Biochemist: Which surface of the target, a KilA-N domain-containing protein from Megamimivirinae, does this nanobody cover?

The target sequence: MNKIHNKIYPKDDIRNIIAENINDRYGYGTLSSHKVVLMKENGYVNISNILQKNKKNFNDWLKESKELIDGIEKIYGVPKNKQYFNIRDKNKDINGLYIYPNLAILIIMWCDINYSLKVSKIINC

The starting nanobody: QVQLVESGGGLVQPGRSLRLSCAASGYTVGNYWNAWYRQAPGKQRELVASISTSGSTDYADSVKGRFTISRDNGKNTVYLQMNSLKPEDTAVYYCNVMMLGYWGQGTQVTVSS

Folding the sequences together gives this model.
């Protein structure tokens, strides 16, 4: 119940937010006030529930995010084809779309903040 | 606190071998994806090889069958074994820890007659 980590990570590793194990490969954490599932292997974040809850489509975000994806590869060395991928799992909390941690933060903000900002901008027109 | 130090580069004739080393500190290499990139003069930096936490490896098509990425968790070191070297392998080789975005300073490999 209380065993969260058997490993020590540098302080800037997102896996430090894992507070509850699901199994030996996945755990729950809180990111930007949202409960998320993370892979222990690489710290990638399941964003499917946040997208579904906010009625957002991942491909819409991709169309607007080419420069971010290019920047992640340049700065962090994560190839574009490794920045997100789907995991199929019988556990519905684990099942879904996983994304590189820094992009996960931006997508969460896009779901919560960018929609509100877009609506505010339309109203002022 | 995180440091990556590459070594093992040099000048070699075509067909010869080199082994690059990346000594890591400030993190445990087995807990992260590690990669080798290279950059030739006037070209973009390209991924050469990567190794996941589970030991799964991936290679650029241009080096498959000739290069092997590996790691030694006891020495906290990542390796690139480069066999059958060609002049087009001439580049500065960098190691990288993908999740944390740290890069080594690079080691020069020159393959020339």
């Amino acid at each position: 119940m209380n065993k969260i980590h058997n490993k020590i990570y540098p302080k800037d590793d997102i896996r430090n937010i894992i507070a509850e194990n699901i199994n030996d490969r996945y755990g729950y954490g809180t990111l930007s006030s949202h409960k998320v599932v993370l892979m222990k292997e690489n710290g990638y974040v399941n964003i499917s529930n946040i997208l579904q809850k906010n009625k957002k489509n991942f491909n819409d975000w991709l169309k607007e995010s080419k420069e971010l994806i290019d920047g992640i590869e340049k700065i962090y060395g994560v190839p574009k084809n490794k920045q997100y991928f789907n995991i199929r799992d019988k556990n519905k909390d684990i099942n879904g779309l996983y994304i590189y941690p820094n992009l996960a933060i931006l997508i969460i903000m896009w779901c919560d903040i960018n929609y509100s900002l877009k609506v505010s901008k339309i109203i002022n027109c | 606190q995180v440091q990556l130090v590459e070594s093992g580069g040099g000048l070699v004739q075509p067909g010869r071998s080199l082994r690059l080393s990346c000594a890591a500190s400030g993190y445990t290499v087995g807990n992260y994806w590690n990669a080798w990139y290279r950059q030739a003069p006037g070209k973009q930096r390209e991924l050469v090889a990567s190794i996941s936490t589970s030991g799964s490896t991936d290679y650029a098509d241009s080096v498959k069958g000739r290069f092997t990425i590996s790691r030694d968790n006891g020495k906290n070191t990542v390796y690139l074994q480069m066999n059958s070297l060609k002049p087009e392998d001439t580049a500065v080789y960098y190691c990288n820890v993908m999740m944390l975005g740290y890069w080594g300073q690079g080691t020069q490999v020159t393959v020339s007659s």

Structural biologist: Mostly loops: the stretch from K7 to R15, E41 and N42, the region from I75 to K82, and Y100. Numbering is sequential along each chain, with no antibody scheme. Every structure and binding effect we discuss is computed rather than measured. Each step is compared with the working design, the best so far.

Biochemist: If we make M98G in CDR3, do we lose affinity?

Structural biologist: Yes, predicted affinity falls. Binder M98 rests against target P79, and its backbone hydrogen-bonds to target Y100. With glycine, no reliable pose emerges, perhaps because it removes the hydrophobic contact and loosens the loop.

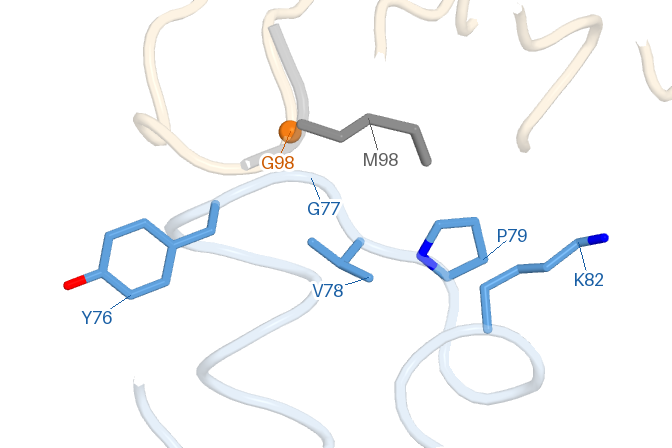
M98G beside target Y76 to P79 and K82, with the old side chain gray, the new one orange and target residues blue. Only one of the repeated predictions is pictured each time, with dashes for its possible hydrogen bonds; the text follows the consensus of the predictions, so the two can differ.

Biochemist: Would D58S in CDR2 outcompete the working design?

Structural biologist: No, it is predicted to lose. Binder D58 forms a salt bridge with target K82. Neutral serine cannot supply that charge pairing, which may be why its placement is uncertain.

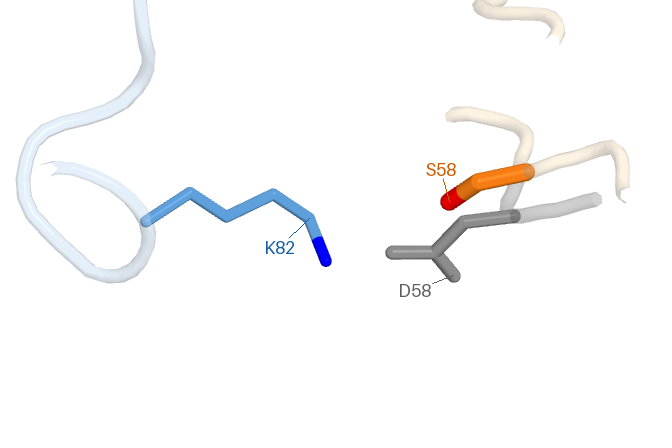
D58S beside target K82.

Biochemist: Does M99L in CDR3 reduce the binder's hold?

Structural biologist: No, the modelled hold becomes firmer, and M99L enters the working design. Methionine touches target R15 and N42; leucine touches N42 and P101, keeping the backbone hydrogen bond to target Y100. Its branched, less flexible side chain may fit better against the proline ring.

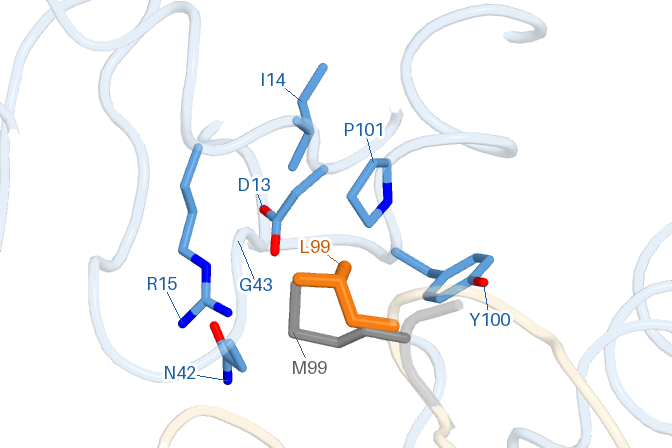
M99L among target D13, I14, R15, N42, G43, Y100 and P101.

Biochemist: Suppose someone swaps in Y32F in CDR1. Is that an upgrade?

Structural biologist: No, a large predicted downgrade. Binder Y32 lies against target D13 and hydrogen-bonds to it. Phenylalanine lacks only the hydroxyl, yet yields no dependable pose, suggesting that this bond matters.

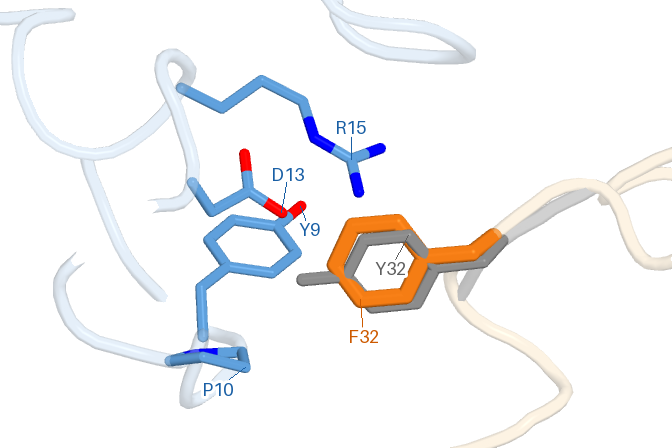
Y32F, overlaid on the earlier design's pose, near target Y9, P10, D13 and R15.

Biochemist: Would one expect S50Y in CDR2 to bind less well?

Structural biologist: Yes, much weaker binding is expected. Binder S50 has no consistent target contact, so lost contacts do not explain it. The variant's pose is uncertain; the ring may lack room in these surroundings.

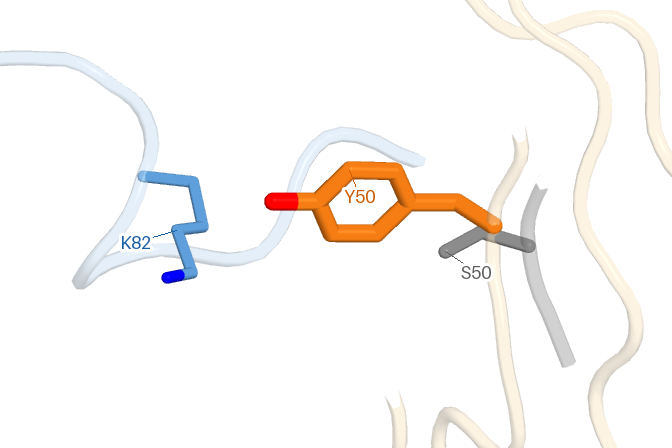
S50Y beside target K82.

Biochemist: Do we lose affinity with G101R in CDR3?

Structural biologist: Yes, predicted affinity falls sharply. Binder G101 only grazes target I75 and Y76, and arginine leaves the complex without a trustworthy arrangement. There may be no space for a long side chain.

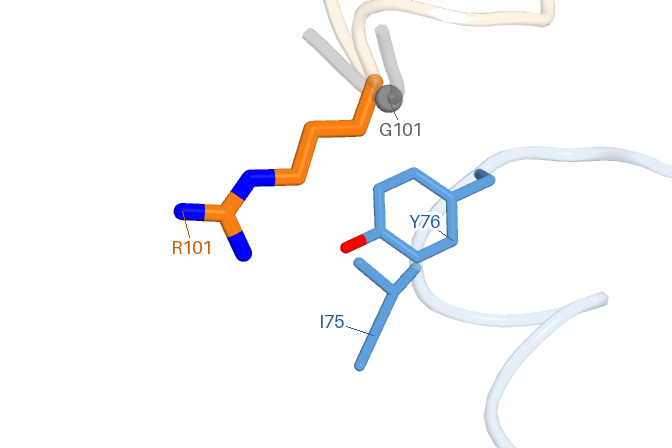
G101R near target I75 and Y76.

Biochemist: Would G101D outcompete the working design?

Structural biologist: No, it is predicted to lose badly, again with no settled pose. Both charges fare poorly in place of glycine's light contact, which points toward size or backbone geometry.

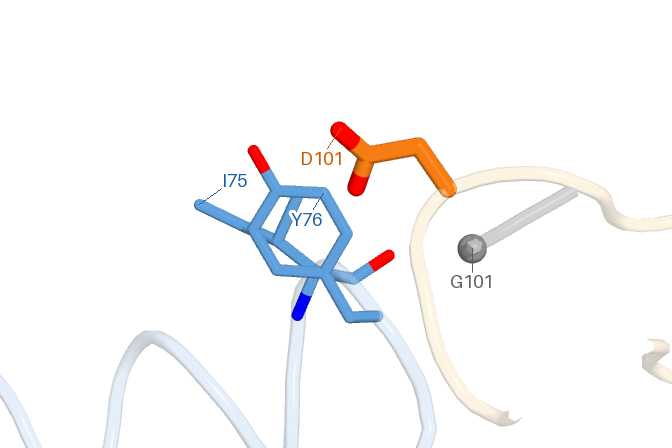
G101D, overlaid on the earlier design's pose, near target I75 and Y76.

Biochemist: Does M98E weaken the hold?

Structural biologist: Yes, greatly, in a prediction that cannot place the binder reliably. Glutamate puts a charge where methionine meets the nonpolar ring of target P79, and shielding that charge from water is probably costly.

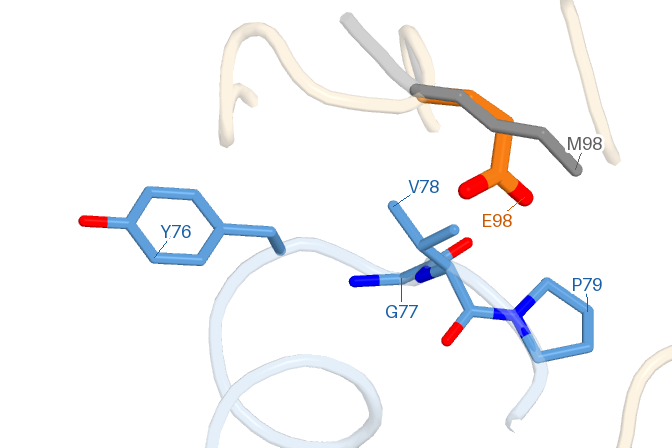
M98E, overlaid on the earlier design's pose, near target Y76 to P79.

Biochemist: Would T53L in CDR2 be an upgrade?

Structural biologist: No, a predicted downgrade. Binder T53 sits against target E41, and hydrogen-bonds to it in the starting design. Leucine leaves the pose in doubt; a larger, greasy side chain probably suits that acidic neighbor less well.

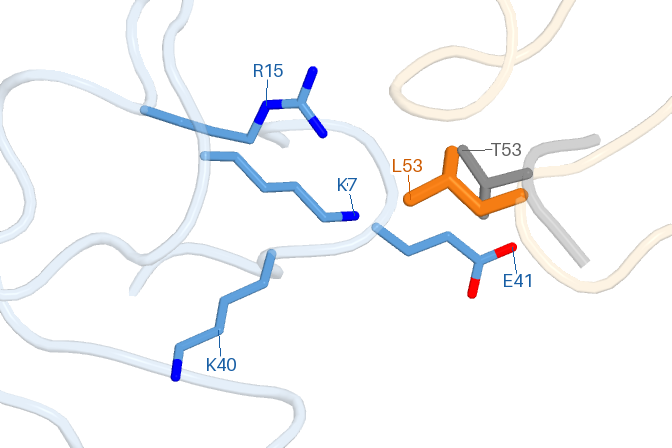
T53L near target K7, R15, K40 and E41.

Biochemist: Should we anticipate weaker binding from G101M?

Structural biologist: Yes, far weaker binding is predicted, with no convincing pose. Even a flexible, neutral residue cannot replace glycine beside target I75 and Y76. I infer that the binder needs either the empty space or a backbone shape that glycine allows.

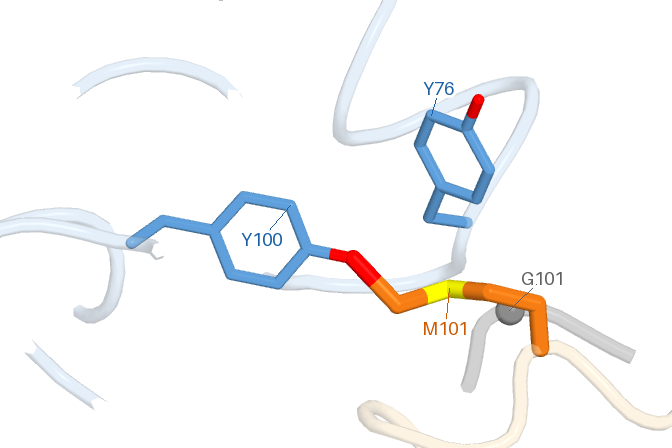
G101M near target Y76 and Y100.

Biochemist: If we make N31S in CDR1, does affinity drop?

Structural biologist: Yes, steeply, by prediction. Binder N31 leans on target K7 and makes a backbone hydrogen bond with target R15. Serine may be too short to maintain that fit, though its pose is too uncertain to tell.

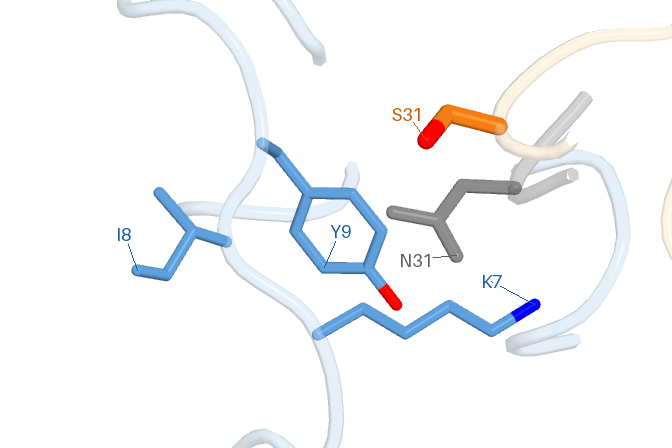
N31S near target K7, I8 and Y9.

Biochemist: Would N31W outcompete the working design?

Structural biologist: No, it is predicted to lose by a wide margin and finds no clear docking position. With both smaller and larger residues faring badly, asparagine's size and polar amide seem matched to the space by target K7.

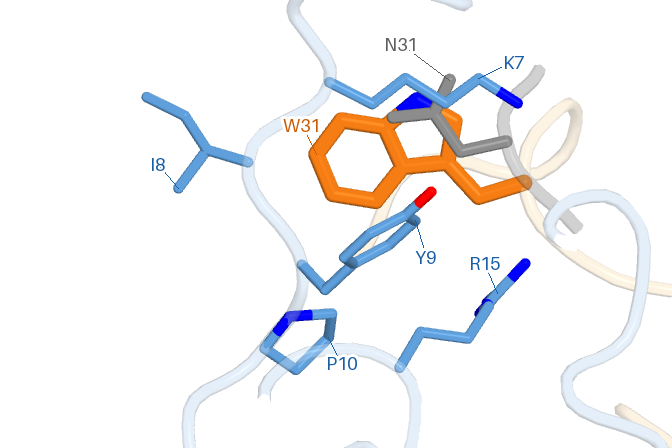
N31W near target K7 to P10 and R15.

Biochemist: Does M98F reduce the hold?

Structural biologist: Yes, the computed hold is reduced, and the pose is doubtful. Phenylalanine is hydrophobic like methionine, but its broad, rigid ring may fit poorly beside target P79. Shape appears to matter too.

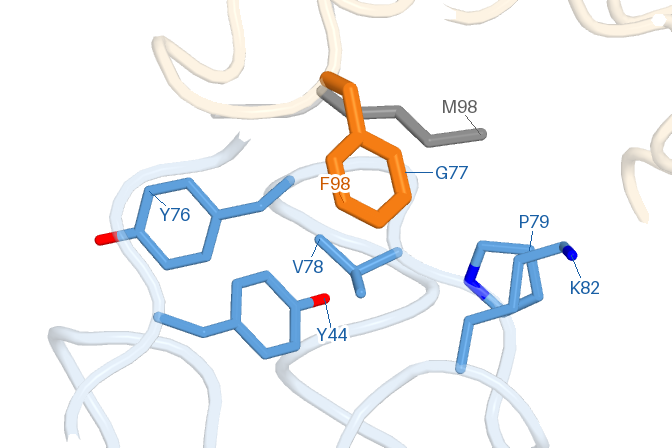
M98F near target Y44, Y76 to P79 and K82.

Biochemist: Suppose we swap in Y27T in CDR1. Does binding benefit?

Structural biologist: No, it is a large predicted downgrade. Binder Y27 rests on target P10, and aromatic rings pair well with proline. Threonine gives no assured pose and probably cannot cover that surface.

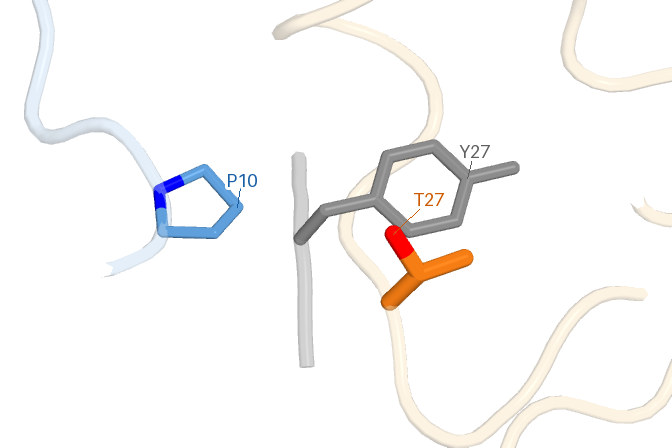
Y27T beside target P10.

Biochemist: Would one expect W33D in CDR1 to bind less well?

Structural biologist: No, better binding is expected, and we carry it forward. Binder W33 lies against target K82. Aspartate makes no lasting target contact, but binder S50 gains a hydrogen bond to K82. Removing the bulky ring may let the lysine reposition, and the nearby negative charge may help.

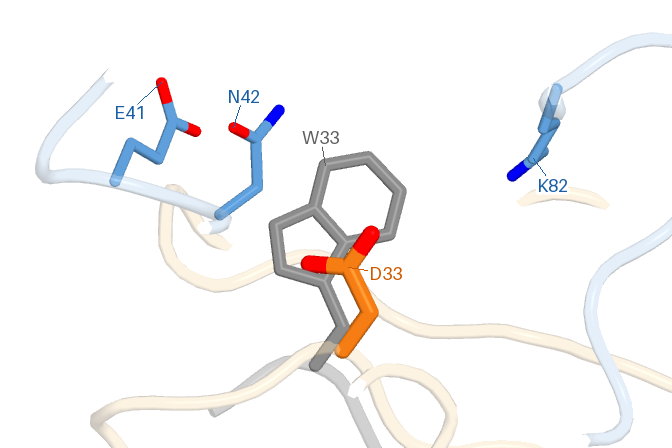
W33D near target E41, N42 and K82.

Biochemist: If we make S50Y on this background, do we lose affinity?

Structural biologist: No, we gain predicted affinity, and the tyrosine stays. It trades serine's hydrogen bond to target K82 for close contact with that lysine, whose long side chain suits an aromatic partner. Only W33D separates this from the earlier S50Y step, so removing the tryptophan plausibly makes room.

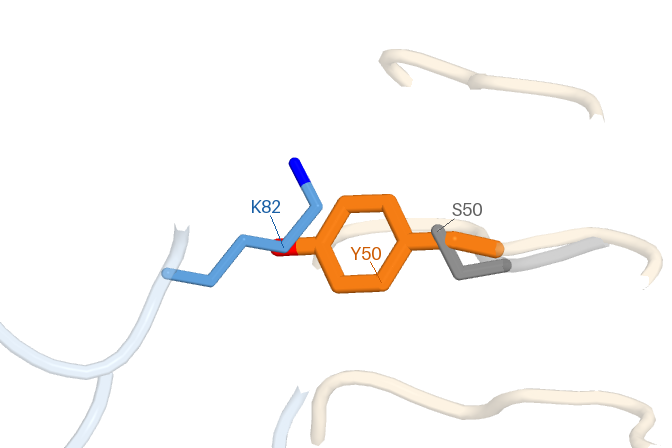
S50Y on the W33D background, beside target K82.

Biochemist: Would Y102R in CDR3 outcompete the working design?

Structural biologist: Yes, it is predicted to, and it is kept. Tyrosine's hydrogen bond to target D12 becomes a salt bridge. That charge pairing apparently outweighs the loss of binder L99's backbone hydrogen bond to target Y100.

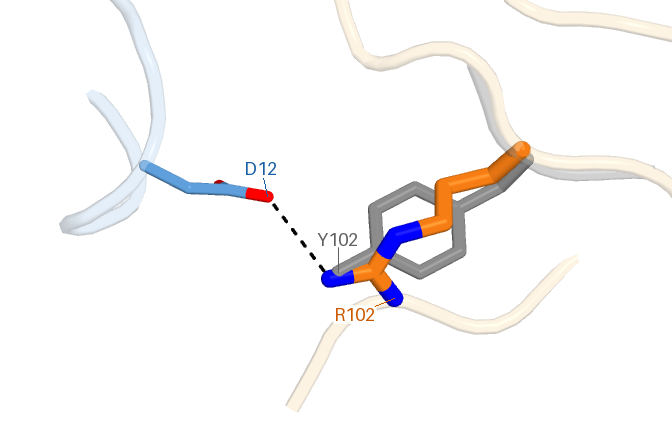
Y102R beside target D12.

Biochemist: Does M98I reduce the hold?

Structural biologist: No, the modelled hold is firmer, and we keep it. Methionine by now touches target V78 and P79, with its backbone bond to target Y100; isoleucine retains only V78. Binder Y50 picks up P79, while binder W103 loses contact with target Y76. These exchanges do not clearly explain the gain, though a compact hydrophobic residue may fit better than glycine, glutamate or phenylalanine, all tried on earlier backgrounds.

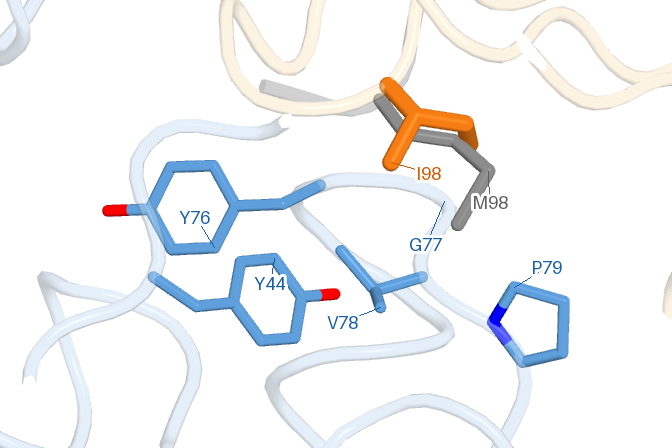
M98I near target Y44 and Y76 to P79.

Biochemist: Which design is best overall?

Structural biologist: The one carrying W33D, S50Y, M98I, M99L and Y102R. It is predicted to bind far better than the start, with a confidently modelled interface that again includes binder L99's backbone bond to target Y100.

Its sequence: QVQLVESGGGLVQPGRSLRLSCAASGYTVGNYDNAWYRQAPGKQRELVAYISTSGSTDYADSVKGRFTISRDNGKNTVYLQMNSLKPEDTAVYYCNVILLGRWGQGTQVTVSS

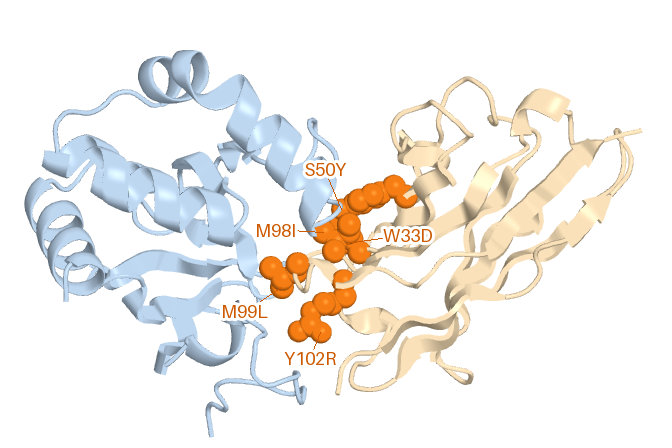
The whole final complex, with the target pale blue, the binder pale orange and side chains that differ from the start as orange spheres.

Biochemist: What does this target want from a binder?

Structural biologist: Along the target's N-terminal stretch, the predictions favor an aromatic ring at binder position 27 against P10, asparagine at 31 by K7, tyrosine's hydroxyl at 32 for D13, and arginine at 102 for D12.

In CDR3 they favor branched aliphatic residues: isoleucine at 98 against target V78, and leucine at 99 among target I14, N42, G43 and P101. Target K82 is best served by binder D58 and Y50, with the smaller aspartate at 33, while target E41 suits a small polar partner like binder T53. Framework residues Y37, L47 and W103 also contact the target between E73 and P79, though no step tests them.

The predictions argue against replacing binder G101, putting glycine, an acid or an aromatic ring at 98, resizing N31, removing the polar groups at 32, 53 or 58, and combining Y50 with W33.